Refining a minibinder against TIM50

The target is the FCP1 homology domain of the mitochondrial import inner membrane translocase subunit TIM50 from Yarrowia lipolytica.

Target sequence: PYQRPLTLVIALDDLLVHQEWSREHGWRVAKRPGVDYFLGYLGQYYEIVLFSSQYMANCEKLIMKLDPYHAWFSHVLTREHTTYEDGKLVKDLSLMNRDMGKIIIIDPDTGCTMKQPENSIPIEPWKGTPGDKELVKLIPFLEWL

Starting binder sequence: MKKLYYVKRGKEGGEEEEEEEELEENIVPFKFYEDDDGNYAILYLDKDITIQEAIKALKEFLQ

Computed backbone of the complex, before any changes:
């Protein structure tokens, strides 16, 4: 047990993993460099909530592979927890029953964070490039908060 | 009128000169590398700012 006064809401697709289809291999999933360290380290300071725009049935096995001991994600939210605005699925933080001054969201899809852009940290979507450091670069800032 | 941030830039592996900057006790530096060539920036934030203010400063700094 540790104090977690802040909530960190993070996306799955193109933040922690990248999924691609190929004719030769079908769907393949890659894990962004530094994910295990990011989640394991920041879990000491944050309540980490995974918020995916996918349906739970489509991502459940991937989530279990990412967090097999249920040690990192305090909650998992999926498409049924999004709202629909202007033809887009939106991750509305006001519905999370948390202090808005204590929520941070990281999602490379800026359309889904449109309701609270002031709580959103920008990051480049990860498309499978080896050696990516964008996730790890955020750790000192997030730790300081 | 509180200072939310200001920026200083440099390059890792270049000559480091002694710098005497008088920072107020509540100002905290954050060093960010801008590329793989060792170019960096230091963002100075007032540690008493809100999370939304810190995110705004980071966004303005990185964008």
């Amino acid at each position: 047990p540790y104090q977690r006064p802040l909530t960190l809401v993070i996306a799955l697709d193109d933040l922690l993993v990248h999924q691609e289809w190929s004719r030769e291999h079908g769907w393949r999933v890659a894990k962004r460099p530094g994910v295990d360290y990011f989640l394991g380290y920041l879990g000491q300071y944050y309540e980490i909530v995974l918020f995916s725009s996918q349906y739970m049935a489509n991502c459940e096995k991937l989530i279990m592979k990412l967090d097999p001991y249920h040690a990192w994600f305090s909650h998992v939210l999926t498409r049924e927890h999004t709202t629909y605005e202007d033809g887009k699925l939106v991750k509305d933080l006001s519905l999370m029953n948390r202090d808005m001054g204590k929520i941070i969201i990281i999602d490379p899809d800026t359309g889904c964070t449109m309701k609270q852009p002031e709580n959103s940290i920008p990051i480049e979507p990860w498309k499978g490039t080896p050696g990516d450091k964008e996730l790890v670069k955020l750790i000192p800032f997030l730790e300081w908060l | 009128m509180k200072k939310l941030y200001y920026v200083k830039r440099g390059k890792e592996g270049g000559e480091e000169e002694e710098e005497e900057e008088e920072l107020e006790e509540n100002i905290v530096p954050f060093k960010f590398y801008e590329d793989d060539d060792g170019n960096y920036a230091i963002l100075y934030l007032d540690k008493d700012i809100t999370i939304q203010e810190a995110i705004k400063a980071l966004k303005e700094f990185l964008q």

All structures and binding outcomes here are computed predictions rather than measurements.

What does I51L+Q52K do to the binder's helix? Ile51 rests against target Leu6 and Ile104, while Gln52 touches target Glu118 and hydrogen-bonds to the backbone of target Met100.

Prediction: The candidate ranks about the same, so the starting binder remains the working design. Leu51 additionally reaches target Lys102 and Leu145, but Lys52 lacks the hydrogen bond. Gains and losses may cancel.

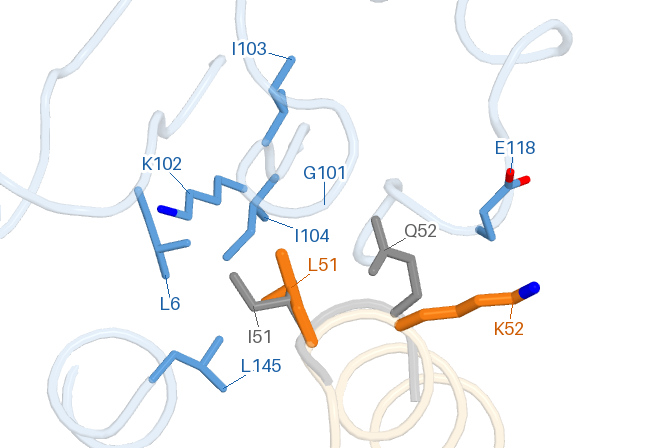
I51L+Q52K, with old side chains in gray, new ones in orange, and target residues including Leu6, Ile104 and Glu118 in blue. The close-ups each come from a single predicted structure, whose polar contacts are dashed; some don't hold up in repeat predictions, and the text doesn't count them.

What about I27V+I51L+F61A? Binder Ile51 contacts target Leu6 and Ile104, whereas strand residue Ile27 and helix residue Phe61 have no lasting target contact.

Prediction: Computed binding goes up sharply, and this becomes the working design. Leu51 adds target Gly101 and Lys102, while Val27 and Ala61 stay off the interface. Binder Leu43 now meets target Phe141, and Gln52 moves its hydrogen bond to target Asn119. The binder may settle differently, but no single substitution can be credited.

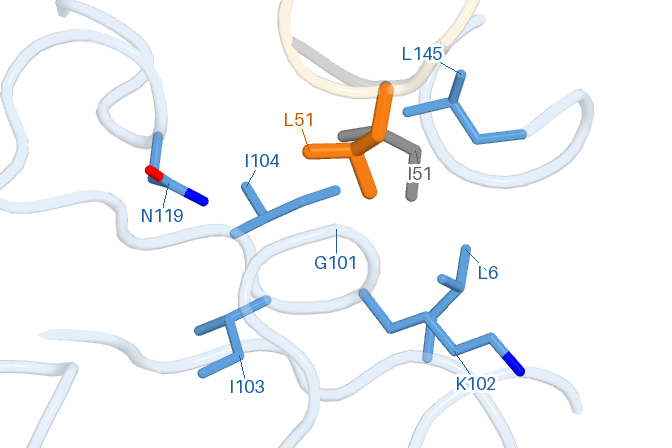
I51L among target Leu6, Gly101, Lys102 and Ile104.

How does V7I+K31R fare? Binder Val7 and Lys31 sit in the first and second strands, neither steadily touching the target.

Prediction: It ranks worse. The new side chains also make no steady contact, and small shifts around binder Gln52 do not clearly explain the decline.

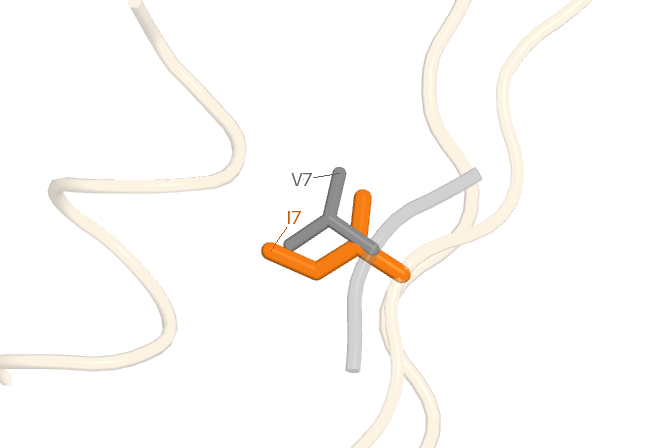
V7I, with no target residue near enough to draw.

What follows from K3E+Q52K? Binder Lys3 lies in a loop off the interface, while Gln52 touches target Glu118 and hydrogen-bonds to target Asn119.

Prediction: The candidate is inferior by the score. Glu3 remains off the interface, and Lys52 keeps Glu118 but loses Asn119. This pair alone cannot show which substitution is responsible.

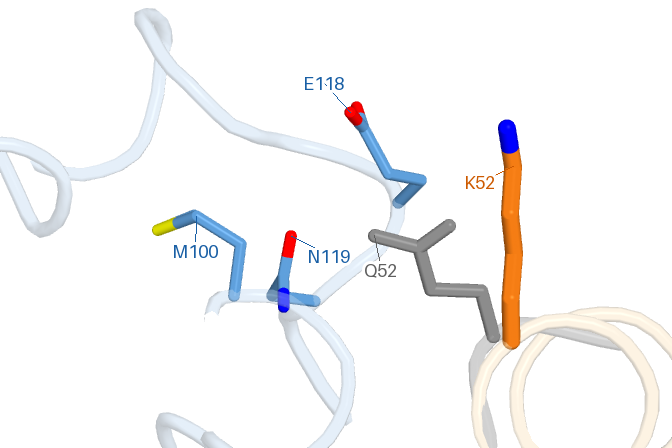
Q52K beside target Met100, Glu118 and Asn119.

How does the binder's helix take I55L+L58V? Ile55 lies against target Ile104, Asn119 and Ile121, and Leu58 against target Ile121 and Phe141.

Prediction: It ranks far worse, and the binder can no longer be placed reliably. One possibility is that valine, shorter and less suited to a helix than leucine, covers this hydrophobic patch poorly.

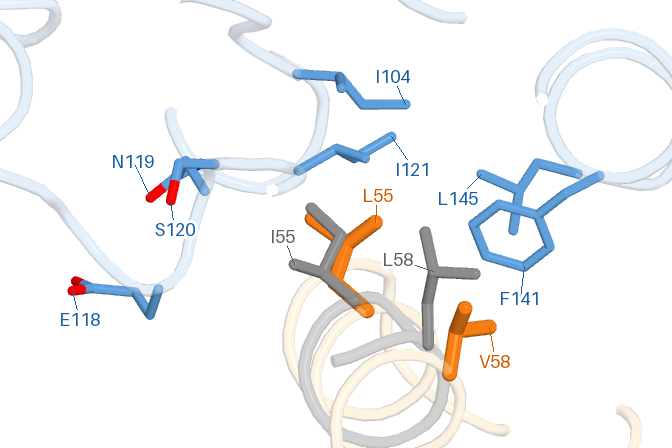
I55L+L58V with target Ile104, Asn119, Ile121 and Phe141.

What does Q52K do alone, replacing the binder glutamine that contacts target Glu118 and Asn119?

Prediction: Computed binding is essentially unchanged, and the working design keeps Gln52. Lys52 forms a salt bridge with Glu118, perhaps offsetting the lost hydrogen bond to Asn119. This suggests that K3E contributed to the decline of K3E+Q52K.

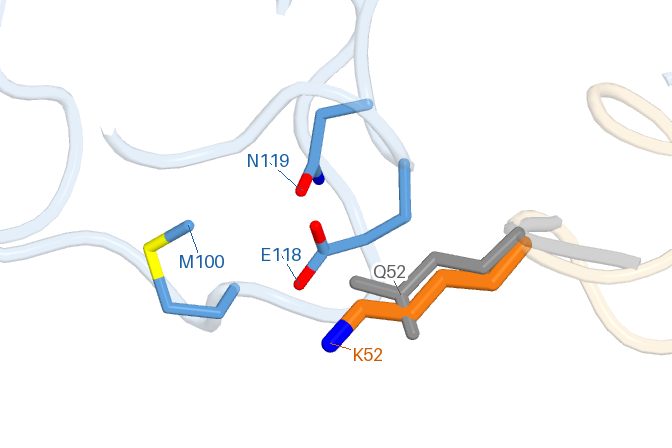
Q52K near target Met100, Glu118 and Asn119.

What happens with V28S+L45W, in the binder's second and third strands? Both original residues press against target Trp144, and Leu45 also meets target Phe141.

Prediction: Computed binding goes down steeply, with no dependable placement of the binder. Polar serine may remove hydrophobic cover, bulky tryptophan may crowd the site, or both.

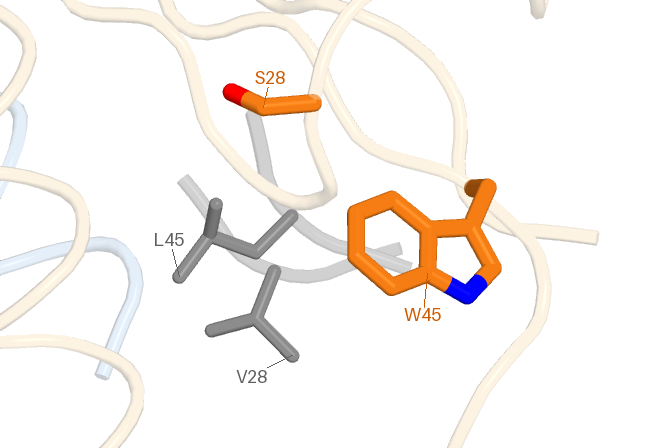
V28S+L45W, with the earlier binder overlaid on the new pose and no target residue close enough to show.

And V28L, which puts a longer hydrophobic side chain where binder Val28 meets target Trp144?

Prediction: This ranks worse. Leu28 still touches Trp144, but binder Phe30 loses that ring, and binder Leu43 and Leu51 lose target Phe141 and Gly101, respectively. The extra length may disturb the surrounding fit.

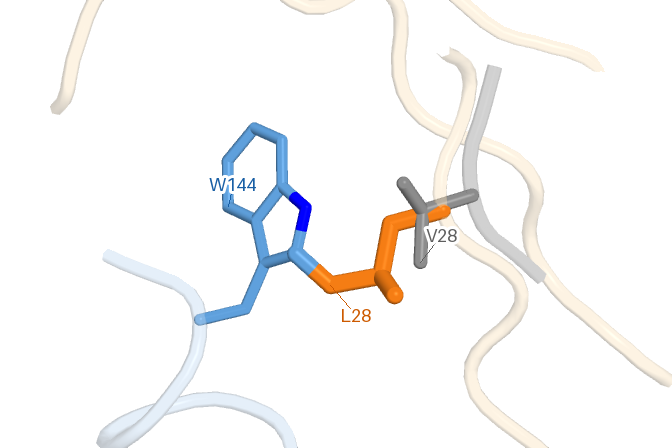
V28L next to target Trp144.

Where does Y33P+D37E land? Binder Tyr33, in the second strand, only grazes target Lys137, and loop residue Asp37 has no steady target partner.

Prediction: It is inferior by the score. Pro33 rests against Lys137 and Glu37 stays off the interface, while binder Phe30 loses target Phe141. Proline may distort the strand, though its effect is not isolated.

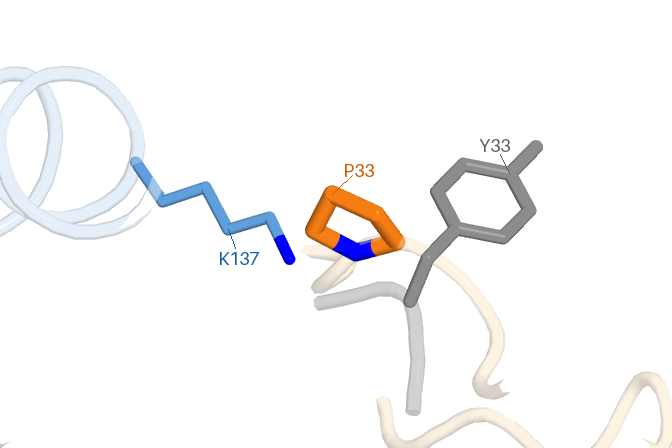
Y33P beside target Lys137.

What if Y33S replaces that same binder tyrosine, which brushes target Lys137?

Prediction: Computed binding goes down, even though Ser33 touches Lys137 and hydrogen-bonds to it. Serine and proline both remove the aromatic ring, so tyrosine may help by supporting the binder's own structure.

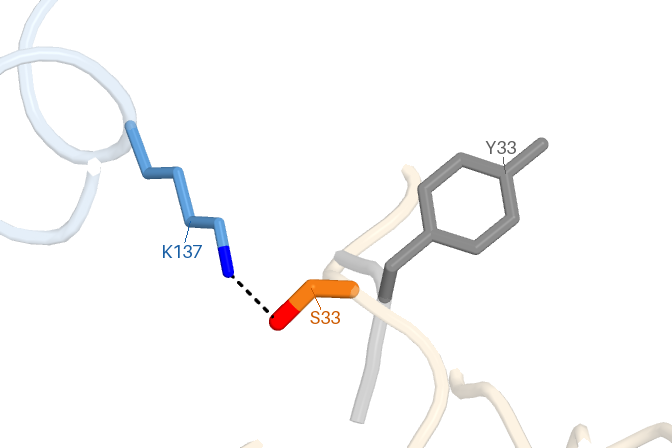
Y33S beside target Lys137.

How does K47W compare? Binder Lys47 sits in a loop and lies against target Trp144.

Prediction: The candidate ranks far worse, and its position on the target becomes uncertain. Lysine's flexible hydrocarbon stem can lie along an aromatic ring, and a broad, rigid tryptophan may not fit there.

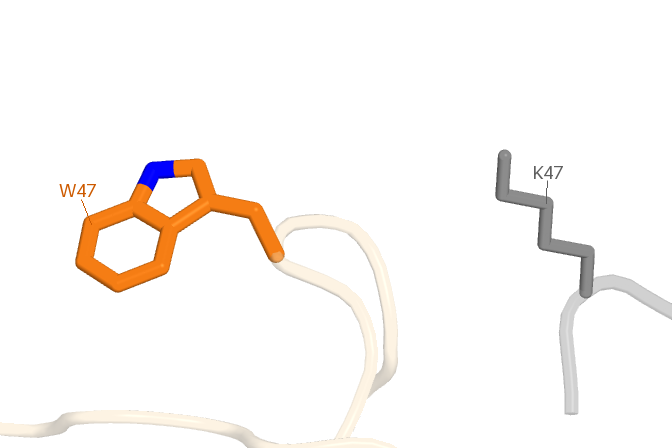
K47W, with the earlier binder superimposed on the new pose and no target residue within drawing range.

What comes of E20L+E22L+Y33P? The binder's loop glutamates have no steady target contacts, and Tyr33 skims target Lys137.

Prediction: It is far inferior by the score. Pro33 again meets Lys137, and neither leucine engages the target. Contacts do not explain the size of the drop, although swapping loop charges for hydrophobic groups could unsettle the fold.

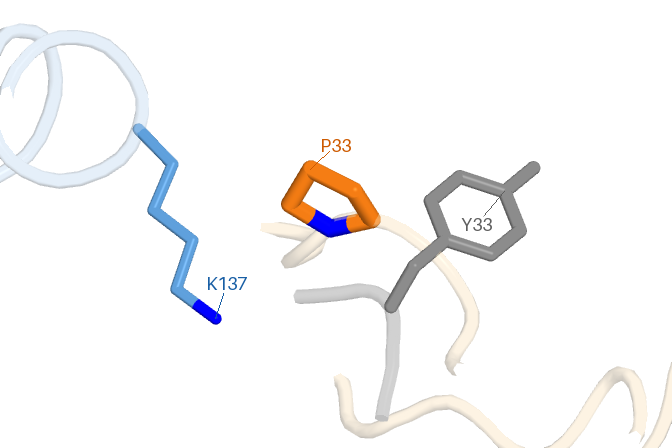
Y33P with target Lys137.

What is the effect of F32L? Binder Phe32, in the second strand, makes only glancing contact with target Lys137 and Phe141.

Prediction: Computed binding goes down sharply, leaving no reliable bound arrangement. Given such light contact, the ring may matter mainly for bracing the binder's interface strands.

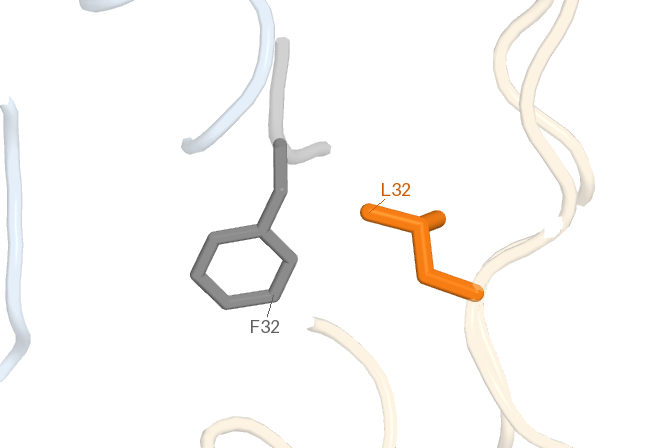
F32L, with the earlier binder laid over the new pose and no target residue near enough to draw.

How does I55L behave by itself? Binder Ile55 contacts target Ile104, Asn119 and Ile121.

Prediction: It ranks slightly better and becomes the working design. Leu55 keeps those partners and adds target Phe141, while binder Leu51 gains target Leu145. Leucine's branching may suit this patch better. The large drop with I55L+L58V therefore probably came from L58V or the combination.

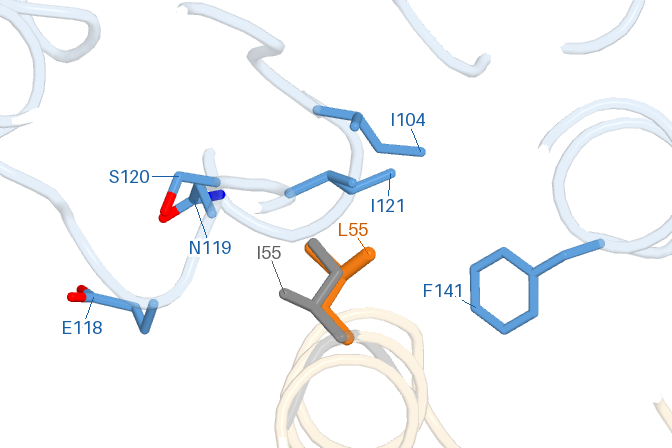
I55L among target Ile104, Asn119, Ile121 and Phe141.

What does D46M+Q52N bring? Binder Asp46, in the third strand, grazes target Trp144, while Gln52 touches target Glu118 and hydrogen-bonds to target Asn119.

Prediction: This ranks far worse. Met46 still only grazes Trp144, and Asn52 merely brushes target Met100, Glu118 and Asn119. Binder Phe30, Leu43 and Leu55 also lose hydrophobic contacts. The shorter amide may lack reach, but D46M could also be responsible.

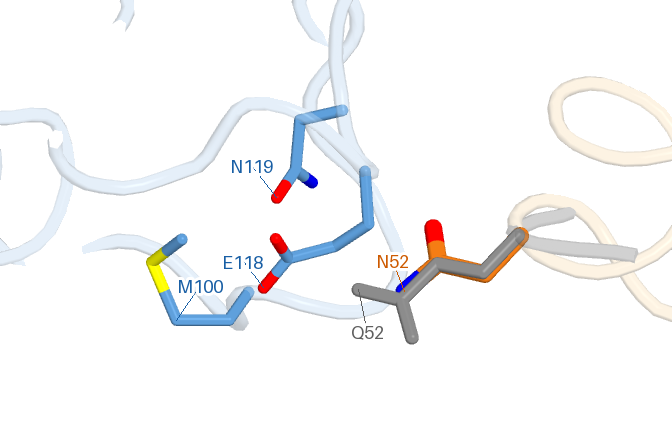
Q52N near target Met100, Glu118 and Asn119.

What about P29A+E53Q? Neither Pro29, in the binder's second strand, nor Glu53, in its helix, steadily touches the target.

Prediction: The candidate is slightly superior by the score and becomes the working design. Neither new residue engages the target, while binder Gln52 switches its hydrogen bond from target Asn119 to the Met100 backbone. Removing proline may ease the strand, but the two effects cannot be separated.

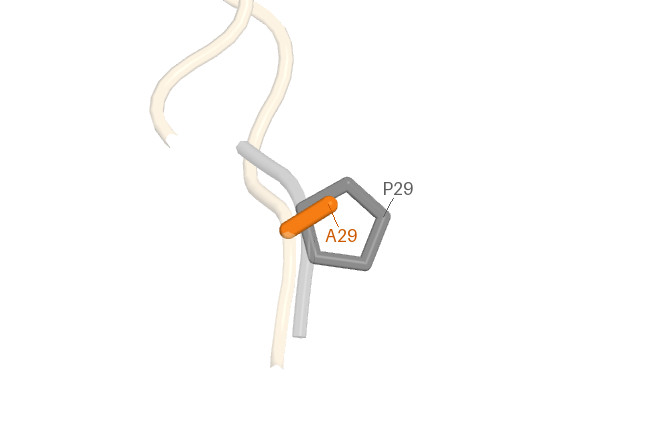
P29A, with no target residue close enough to show.

The best design overall carries I27V+P29A+I51L+E53Q+I55L+F61A. It ranks far better than the start, and its interface is predicted with moderate confidence.

Final sequence: MKKLYYVKRGKEGGEEEEEEEELEENVVAFKFYEDDDGNYAILYLDKDITLQQALKALKEALQ

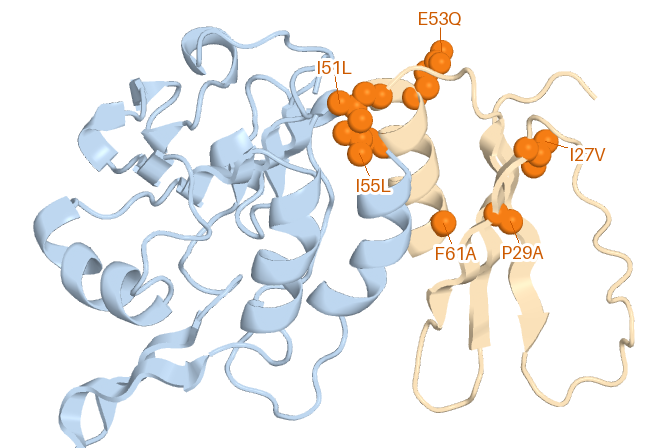
The whole final complex, with the target in pale blue, the binder in pale orange, and side chains that differ from the start as orange spheres.

The predictions favor a binder that covers target Phe141 and Trp144 with closely fitted nonpolar surface. Binder Val28, Phe30, Leu43 and Leu45 supply it, along with the flexible Lys47. On the binder's helix, the favored design has leucines at 51, 55 and 58, spanning target Ile104, Ile121, Phe141 and Leu145. A long polar side chain suits binder position 52 beside target Glu118, where glutamine and lysine rank alike, and binder Lys59 hydrogen-bonds to target Ser120 and the Pro117 backbone.

The predictions also favor keeping the aromatic binder residues Phe32 and Tyr33 near target Lys137. They argue against extra bulk at binder positions 28 and 47 and, less certainly because the substitutions came in groups, against shortening 52 or 58, pairing a polar 28 with a bulky 45, or making the acidic loop hydrophobic.